# Fitting an antibody to a Pseudomonas SnoaL-like protein

How does an antibody cover greasy side chains without stranding the charges beside them? This site on a SnoaL-like domain-containing protein from Pseudomonas mixes phenylalanine, methionine and proline with arginine and acidic residues, so a binder has to match both shape and polarity. Every structure and binding effect here is a model's prediction, and none is an experimental finding.

Target sequence: MLIADKIALQELNYLYAQYIDFHQVDEWVALFSEDAVLDERPLGFGVHEGRVAIRAYAEMLAASVLHAAHLVPNILVAGVGSDEATGSVLALVEAVTRDQCRMRYQISYEDSYVRQDGEWLFRKRVVRSTVPPEIMRAGSIC

Starting antibody Fv: VH: EVQLQQSGPELVKPGASVKISCKTSGYTSLNYKIYWVKQSLGKSLEWIGGNLVIFNYPTYKQFFKGKATLTVDKSSSTAYMELRSLTSEDSAVYYCARFKQWQDDQEYFWGQGTSVTVSS VL: DIVMTQSQKFMSTSVGDRVSVTCKSSQNVRDILAWYQQKPGQSPKALIYSASNRHSGVPDHFTGSGSGTDFTLTISNVQSADLAEYFCQQQYTSVWTFGGGTKLEIK

Computed backbone of the complex, before any changes:
């Protein structure tokens, strides 16, 4: 795997966090291949297959989440072939919903990536909580 | 122990609506998705849809769009399914189900079922 | 939708026997397959998740195996309490689908 590919995959992971946190839905969806799978079943949130479902999920998040931060400190990637890679990525995620639920997750991502037309994209991201999620009252009910 | 308690049996007339409840006992966490399943007499189980509770975000199998409406009252930890424009084809036992929590093992817990009988 | 087929609608067996319930999917579902037991008048009880993992409290004479498109629930040393209907379910896609069921009868 080239150093440039590792840097590009790290940037892809940072953009994932930036775009979803700032409700940049178009940019976030563009990080995924057309047939991508965002698998949140290990998190308890189900699975989102293809860009249409991923966009619908992102639009719901933008409407429901007041503030979020995905901190992505650990990004380990490995090549499988010239246009394919895998990733093991850690994240700390904090969010508050517009109805005042505060959420904190320690996240492990298990990733596969594909390069298409010179760009690296998420093909599959499996989202796992490594400890019980913390869901706290930010005012009333959670 | 996570337990799902569903509302009681319903005997209703064609054209009416019914609203089935599914309460998670003793839980304040909203970190789960609640699923709804239909079982007609002598038939297999049929997925209706699910609701991602923390966001009250429903998804439906295409056939059930317009028939079922899935909602959640977060304050009472109670999920609801409303079935509208009832016909004899809607007579079934309806189950709610959920994962044990965030766990990787995808373990499910099922409610006891709610019988809906649509009679003319 | 992914079609789940249980080709045997009924199976007769005796206490102490070993029986295998089969399930085939129309598409590859990897190992994301569950098995349920339903006794008359009761709600479904989860037995197996991820093709081969027993749910807590499930007796060890229930064994799940298979991956891809072909799956088997094996009941070794069948007991009278195992008189039930058994369903497979794929959870691989966002649209869940279930097998038609296999009724196990004790001779």
């Amino acid at each position: 795997m080239l150093i440039a590919d590792k840097i590009a995959l790290q940037e892809l992971n940072y953009l994932y966090a930036q775009y979803i946190d700032f409700h940049q839905v178009d940019e976030w969806v563009a990080l995924f291949s057309e047939d991508a799978v965002l698998d949140e079943r290990p998190l308890g949130f189900g699975v989102h297959e293809g860009r249409v479902a991923i966009r619908a999920y992102a639009e719901m998040l933008a409407a429901s989440v007041l503030h979020a931060a995905h901190l992505v400190p650990n990004i380990l990637v490995a090549g499988v072939g010239s246009d394919e890679a895998t990733g093991s990525v850690l994240a700390l995620v904090e969010a508050v919903t517009r109805d005042q639920c505060r959420m904190r997750y320690q996240i492990s991502y298990e990733d596969s990536y594909v390069r298409q037309d010179g760009e690296w994209l998420f093909r599959k991201r499996v989202v796992r909580s490594t400890v019980p999620p913390e869901i706290m009252r930010a005012g009333s009910i959670c | 122990e996570v337990q799902l308690q569903q509302s009681g049996p319903e005997l209703v007339k064609p054209g009416a609506s019914v609203k089935i409840s599914c309460k998670t006992s003793g839980y304040t966490s909203l970190n789960y998705k609640i699923y709804w399943v239909k079982q007609s007499l002598g038939k297999s189980l049929e997925w209706i849809g699910g609701n991602l509770v923390i966001f009250n975000y429903p998804t439906y199998k295409q056939f059930f769009k317009g028939k079922a409406t899935l909602t959640v009252d977060k304050s009472s930890s109670t999920a609801y399914m409303e079935l509208r424009s009832l016909t004899s084809e809607d007579s079934a036992v309806y189950y709610c189900a959920r994962f044990k929590q965030w766990q990787d093992d995808q373990e499910y817990f099922w409610g006891q079922g709610t019988s809906v009988t649509v009679s003319s | 939708d992914i079609v789940m087929t249980q080709s045997q609608k009924f199976m007769s067996t005796s206490v102490g026997d070993r029986v295998s319930v089969t399930c085939k999917s129309s598409q590859n579902v990897r190992d994301i397959l569950a098995w349920y037991q339903q006794k008359p008048g009761q709600s479904p009880k989860a037995l197996i998740y991820s093709a081969s993992n027993r749910h807590s409290g499930v007796p060890d004479h229930f064994t799940g195996s298979g991956s891809g498109t072909d799956f088997t629930l094996t009941i070794s040393n069948v007991q009278s309490a195992d008189l039930a209907e058994y369903f497979c379910q794929q959870q691989y896609t966002s649209v869940w689908t279930f097998g038609g069921g296999t009724k196990l009868e004790i001779k």

Antibody residues are marked HC (heavy chain) or LC (light chain) and numbered sequentially along each chain; unmarked residues belong to the target. Each step is compared with the incumbent, the best design so far.

## CDR-H2 and its neighbours

Problem 1. HC Phe55 lies against Met60, Leu61, Ser64, Val65, Thr97 and Met103. What does HC Phe55Trp do?

Solution. Predicted binding is much weaker, and the model cannot place the antibody reliably. The larger ring may be hard to seat with the rest of the antibody as it stands.

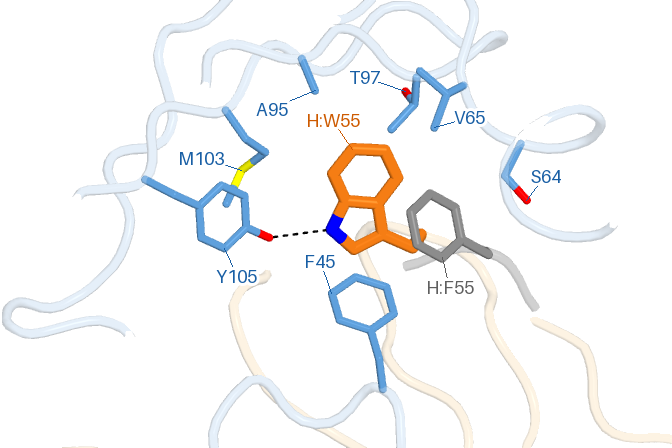
HC Phe55Trp near Phe45, Ser64, Val65 and Met103, with the old side chain gray, the new one orange and target residues blue. These views use one predicted model apiece and draw its polar contacts as dashes; the description keeps to bonds found in a majority of the models.

Problem 2. HC Leu30 touches Cys142, HC Leu52 touches Phe45, and HC Gln106 grazes Arg41. How does HC Leu30Phe + Leu52Val + Gln106Thr fare?

Solution. The trio gives far weaker predicted binding and an uncertain placement. Three shapes change together, so no single substitution can be blamed.

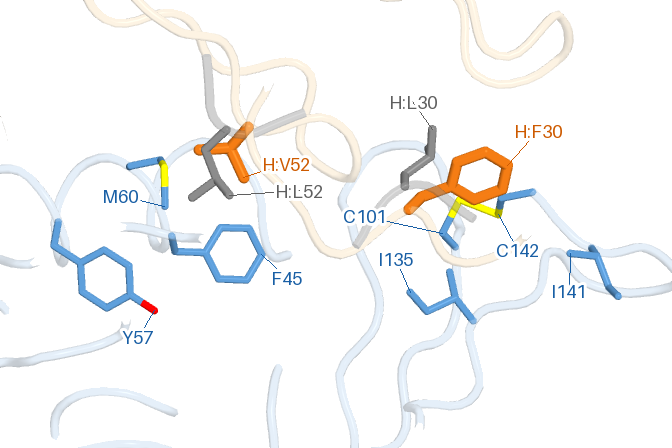
HC Leu30Phe + Leu52Val, shown with Phe45, Ile135 and Cys142.

Problem 3. HC Asn31 hydrogen-bonds to Tyr105 and the Leu43 backbone, amid Phe45, Pro133 and Ile135. HC Leu52 meets Phe45, and HC Tyr57 meets Met60. What follows from HC Asn31Ile + Leu52Gln + Tyr57Phe?

Solution. Again predicted binding is much weaker, with no trustworthy arrangement. A polar glutamine against Phe45 is one suspect, but it is not tested alone.

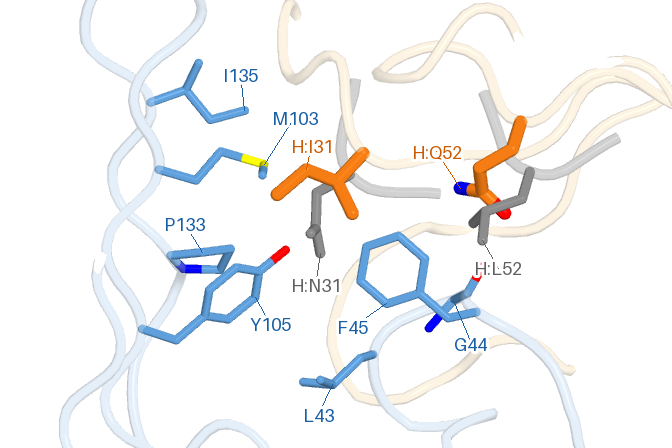
HC Asn31Ile + Leu52Gln, shown with Leu43, Phe45 and Tyr105.

## CDR-H1 and the aromatic contacts

Problem 4. HC Tyr32, in CDR-H1, only brushes Gly44 and Phe45. Does HC Tyr32Asn matter?

Solution. Predicted binding is much stronger, and this variant becomes the incumbent. The asparagine has no lasting contact of its own. Instead, HC Leu30 and HC Ile54 reach Ile135, and HC Gln101 reaches Arg41. Meanwhile HC Asn31 loses its packing against Tyr105 and Pro133, and HC Leu52 leaves Phe45. The effect is probably indirect, with the loops settling differently in this particular sequence.

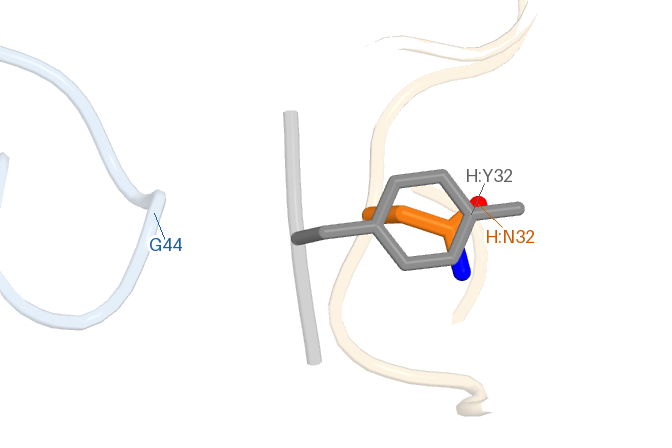
HC Tyr32Asn, shown with Gly44.

Problem 5. HC Phe55 now touches Phe45, Met60, Leu61, Ser64 and Val65, while HC Lys100 has no persistent partner. What about HC Phe55Trp + Lys100Glu?

Solution. The pair takes over as incumbent, with stronger predicted binding. The tryptophan keeps those contacts, adds Thr97 and Met103, and makes a backbone hydrogen bond with Ser64. The glutamate finds no partner. HC Leu30 gains Pro133, HC Lys74 gains Ile141, and HC Ile54 loses Ile135. Fuller coverage of the hydrophobic patch may help, though the two substitutions share the credit. Since this tryptophan fared poorly in step 1, its value appears to depend on context.

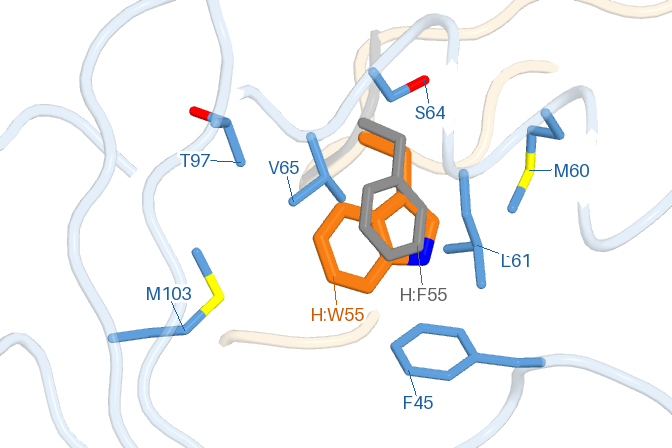
HC Phe55Trp, shown with Met60, Ser64, Thr97 and Met103.

Problem 6. HC Trp55 covers that patch, HC Tyr57 touches Met60 and Ala63, and HC Trp102 rests on Ser129, Val131, Pro132 and Pro133. Where does HC Trp55Phe + Tyr57Phe + Trp102Tyr land?

Solution. Predicted binding is about the same, so the incumbent stays. HC Phe55 gives up Thr97, Met103 and the Ser64 bond, and HC Phe57 gives up Ala63. HC Tyr102 keeps Val131 and Pro132 and hydrogen-bonds to the Ser129 backbone. That bond may offset the lost packing, or these smaller rings may simply suffice.

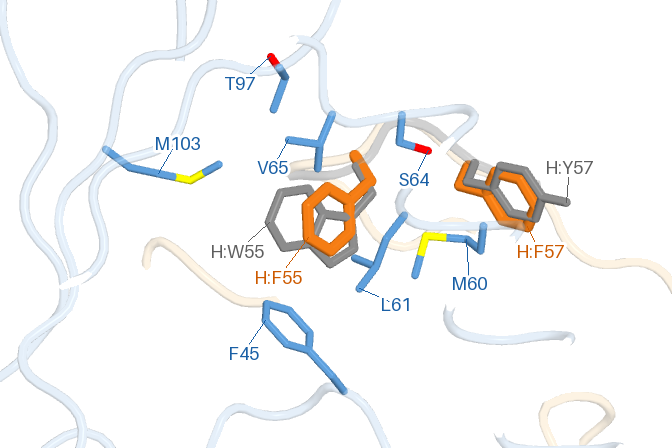
HC Trp55Phe + Tyr57Phe, shown with Phe45, Met60 and Ser64.

## Around Val47 and Phe45

Problem 7. LC Ile32, in CDR-L1, sits against Arg41 and Val47. What happens with LC Ile32Pro?

Solution. The model predicts far weaker binding. Proline loses Val47 and scarcely reaches Arg41, and HC Lys74 loses Ile141. Shorter reach and a constrained backbone are both plausible causes.

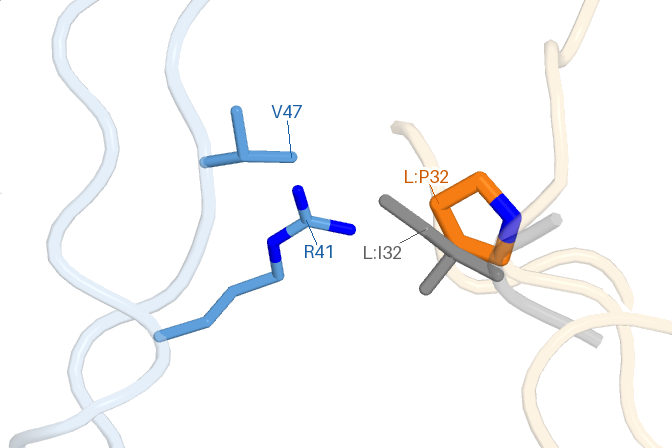
LC Ile32Pro, shown with Arg41 and Val47.

Problem 8. HC Asn31 bonds to Tyr105 and the Leu43 backbone and touches Phe45. HC Asn32 has no regular contact, and HC Leu52 is back against Phe45. What does HC Asn31Ile + Asn32Tyr + Leu52Val bring?

Solution. Predicted binding is stronger, making this the incumbent. HC Ile31 trades the hydrogen bonds for nonpolar contact with Phe45 and Ile135. HC Val52 keeps Phe45, HC Tyr32 holds nothing steadily, and HC Leu30 loses Pro133 and Cys142. Branched hydrocarbon may suit this surface, but the gain belongs to the trio. Tyrosine returns to HC position 32, so the gain in step 4 was probably specific to its surroundings.

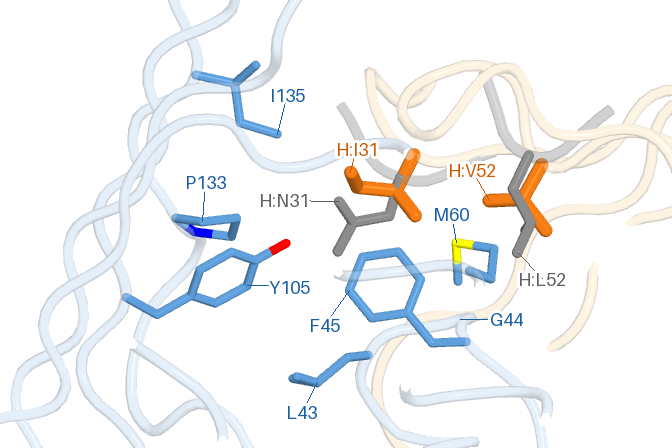
HC Asn31Ile + Leu52Val, shown with Phe45, Tyr105 and Ile135.

## CDR-H3 and the arginines

Problem 9. HC Val52 touches Phe45, while HC Gln101 lies along Arg41 and hydrogen-bonds to its backbone. What is the effect of HC Val52Tyr + Gln101Asp?

Solution. Much weaker binding is predicted. The tyrosine still meets Phe45, but the aspartate only skims Arg41 through Gly44, with neither the hydrogen bond nor a salt bridge. HC Lys74 also loses Cys142. Aspartate may be too short, or tyrosine too bulky.

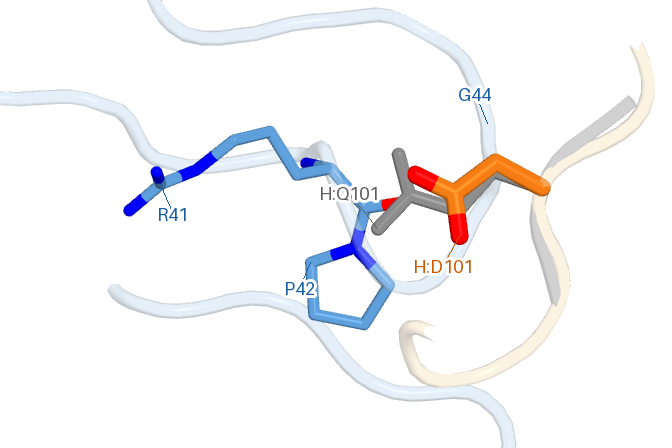
HC Gln101Asp, shown with Arg41, Pro42 and Gly44.

Problem 10. HC Gln101 holds Arg41, which LC Asp31 just grazes. How does HC Gln101Thr + LC Asp31Trp compare?

Solution. Predicted binding is far weaker, and the complex is poorly defined. Threonine may lack glutamine's reach, although the bulky tryptophan could equally be responsible.

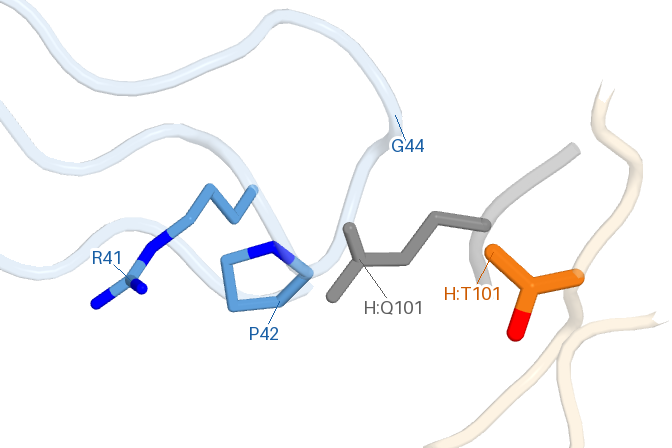
HC Gln101Thr laid onto the incumbent's pose, shown with Arg41, Pro42 and Gly44.

Problem 11. HC Gln103 bonds backbone to backbone with Pro42 and also hydrogen-bonds to the Ser129 backbone. What does HC Gln103Tyr change?

Solution. It makes predicted binding much weaker. Yet both bonds persist, and the ring adds contact with Arg128. The contacts do not explain this loss.

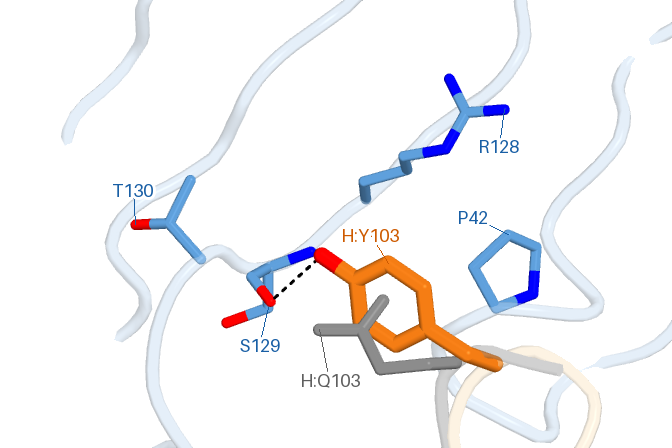
HC Gln103Tyr, shown with Pro42, Arg128 and Ser129.

Problem 12. HC Ile31 touches Phe45 and Ile135, HC Tyr57 touches Met60 and Ala63, and HC Asp104 forms a salt bridge with Arg128. What comes of HC Ile31Val + Tyr57His + Asp104Glu?

Solution. With this set, predicted binding is far weaker and the model settles on no dependable placement. Reduced nonpolar surface or a longer acid could each disturb the fit.

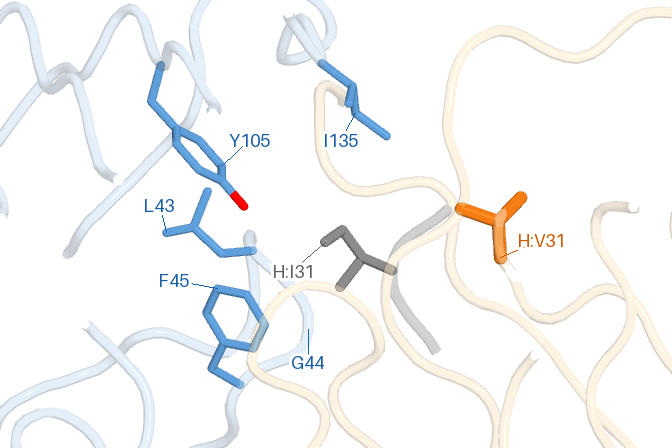
HC Ile31Val, shown with Phe45, Tyr105 and Ile135.

## The flanks of the hydrophobic patch

Problem 13. HC Ile54 nestles against Phe45, Cys101 and Met103, and HC Gln101 still holds Arg41. How does HC Ile54Phe + Gln101His turn out?

Solution. Predicted binding is much weaker, and the docking is uncertain. Either ring might crowd its neighbours. Every replacement of HC Gln101 has fared poorly, though always alongside another substitution.

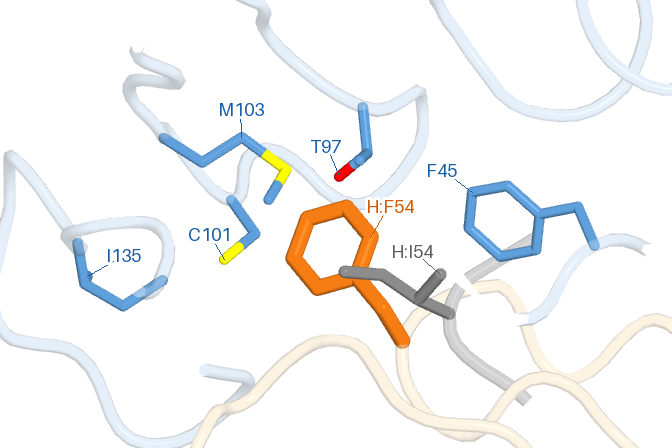
HC Ile54Phe, shown with Phe45, Cys101 and Met103.

Problem 14. HC Tyr57 touches Met60 and Ala63, LC Ile32 touches Arg41 and Val47, and LC Tyr92 lies against Glu49 and hydrogen-bonds to it. What of HC Tyr57Trp + LC Ile32Val + LC Tyr92Phe?

Solution. The prediction is for far weaker binding. HC Trp57 keeps the same partners, but LC Val32 loses Val47. LC Phe92 touches Val47 and Glu49 yet has no hydroxyl to bond with the acid. The light-chain losses are likely contributors, and the first echoes step 7.

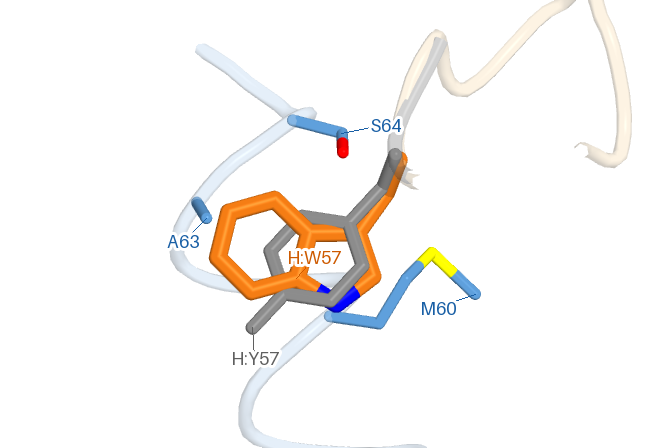
HC Tyr57Trp, shown with Met60, Ala63 and Ser64.

## What the site asks of a binder

The best design comes from step 8 and carries HC Asn31Ile + Leu52Val + Phe55Trp + Lys100Glu. Its interface is modelled with confidence, and its predicted binding is much stronger than the starting antibody's.

Final sequence: VH: EVQLQQSGPELVKPGASVKISCKTSGYTSLIYKIYWVKQSLGKSLEWIGGNVVIWNYPTYKQFFKGKATLTVDKSSSTAYMELRSLTSEDSAVYYCARFEQWQDDQEYFWGQGTSVTVSS VL: DIVMTQSQKFMSTSVGDRVSVTCKSSQNVRDILAWYQQKPGQSPKALIYSASNRHSGVPDHFTGSGSGTDFTLTISNVQSADLAEYFCQQQYTSVWTFGGGTKLEIK

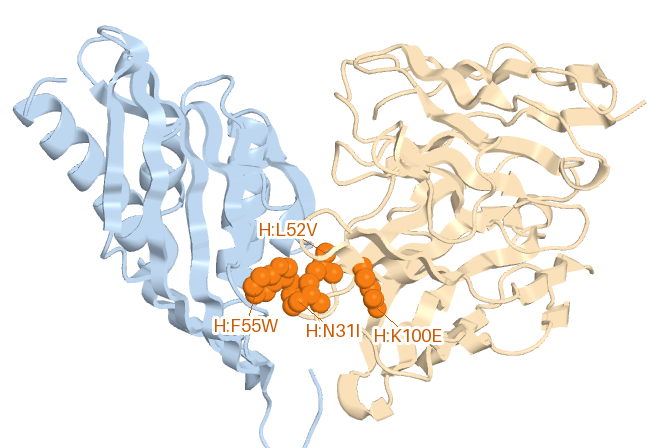
The whole final complex, with the target pale blue, the antibody pale orange and side chains that differ from the start as orange spheres.

The predictions favor a hydrophobic centre, with branched side chains at HC positions 31, 52 and 54 around Phe45. They favor aromatic rings at HC 55 and 57 against the Met60 helix and at HC 102 over Val131 and Pro132, with some latitude in ring size.

Around that centre, they favor keeping HC Gln101 and HC Gln103 for their bonds to the target's backbone, and LC Ile32 for its reach to Val47. The best design also pairs HC Asp104 with Arg128, HC Lys74 with Asp99, and LC Arg30 and LC Tyr92 with Glu49.

The clearest things to avoid are proline at LC 32 and tyrosine at HC 103, each unfavorable alone. Replacing HC Gln101, putting a polar or bulky residue at HC 52, or removing the LC Tyr92 hydroxyl also looks risky, though that evidence comes only from combinations. HC positions 32 and 55 suggest that a substitution should be judged afresh whenever its surroundings change.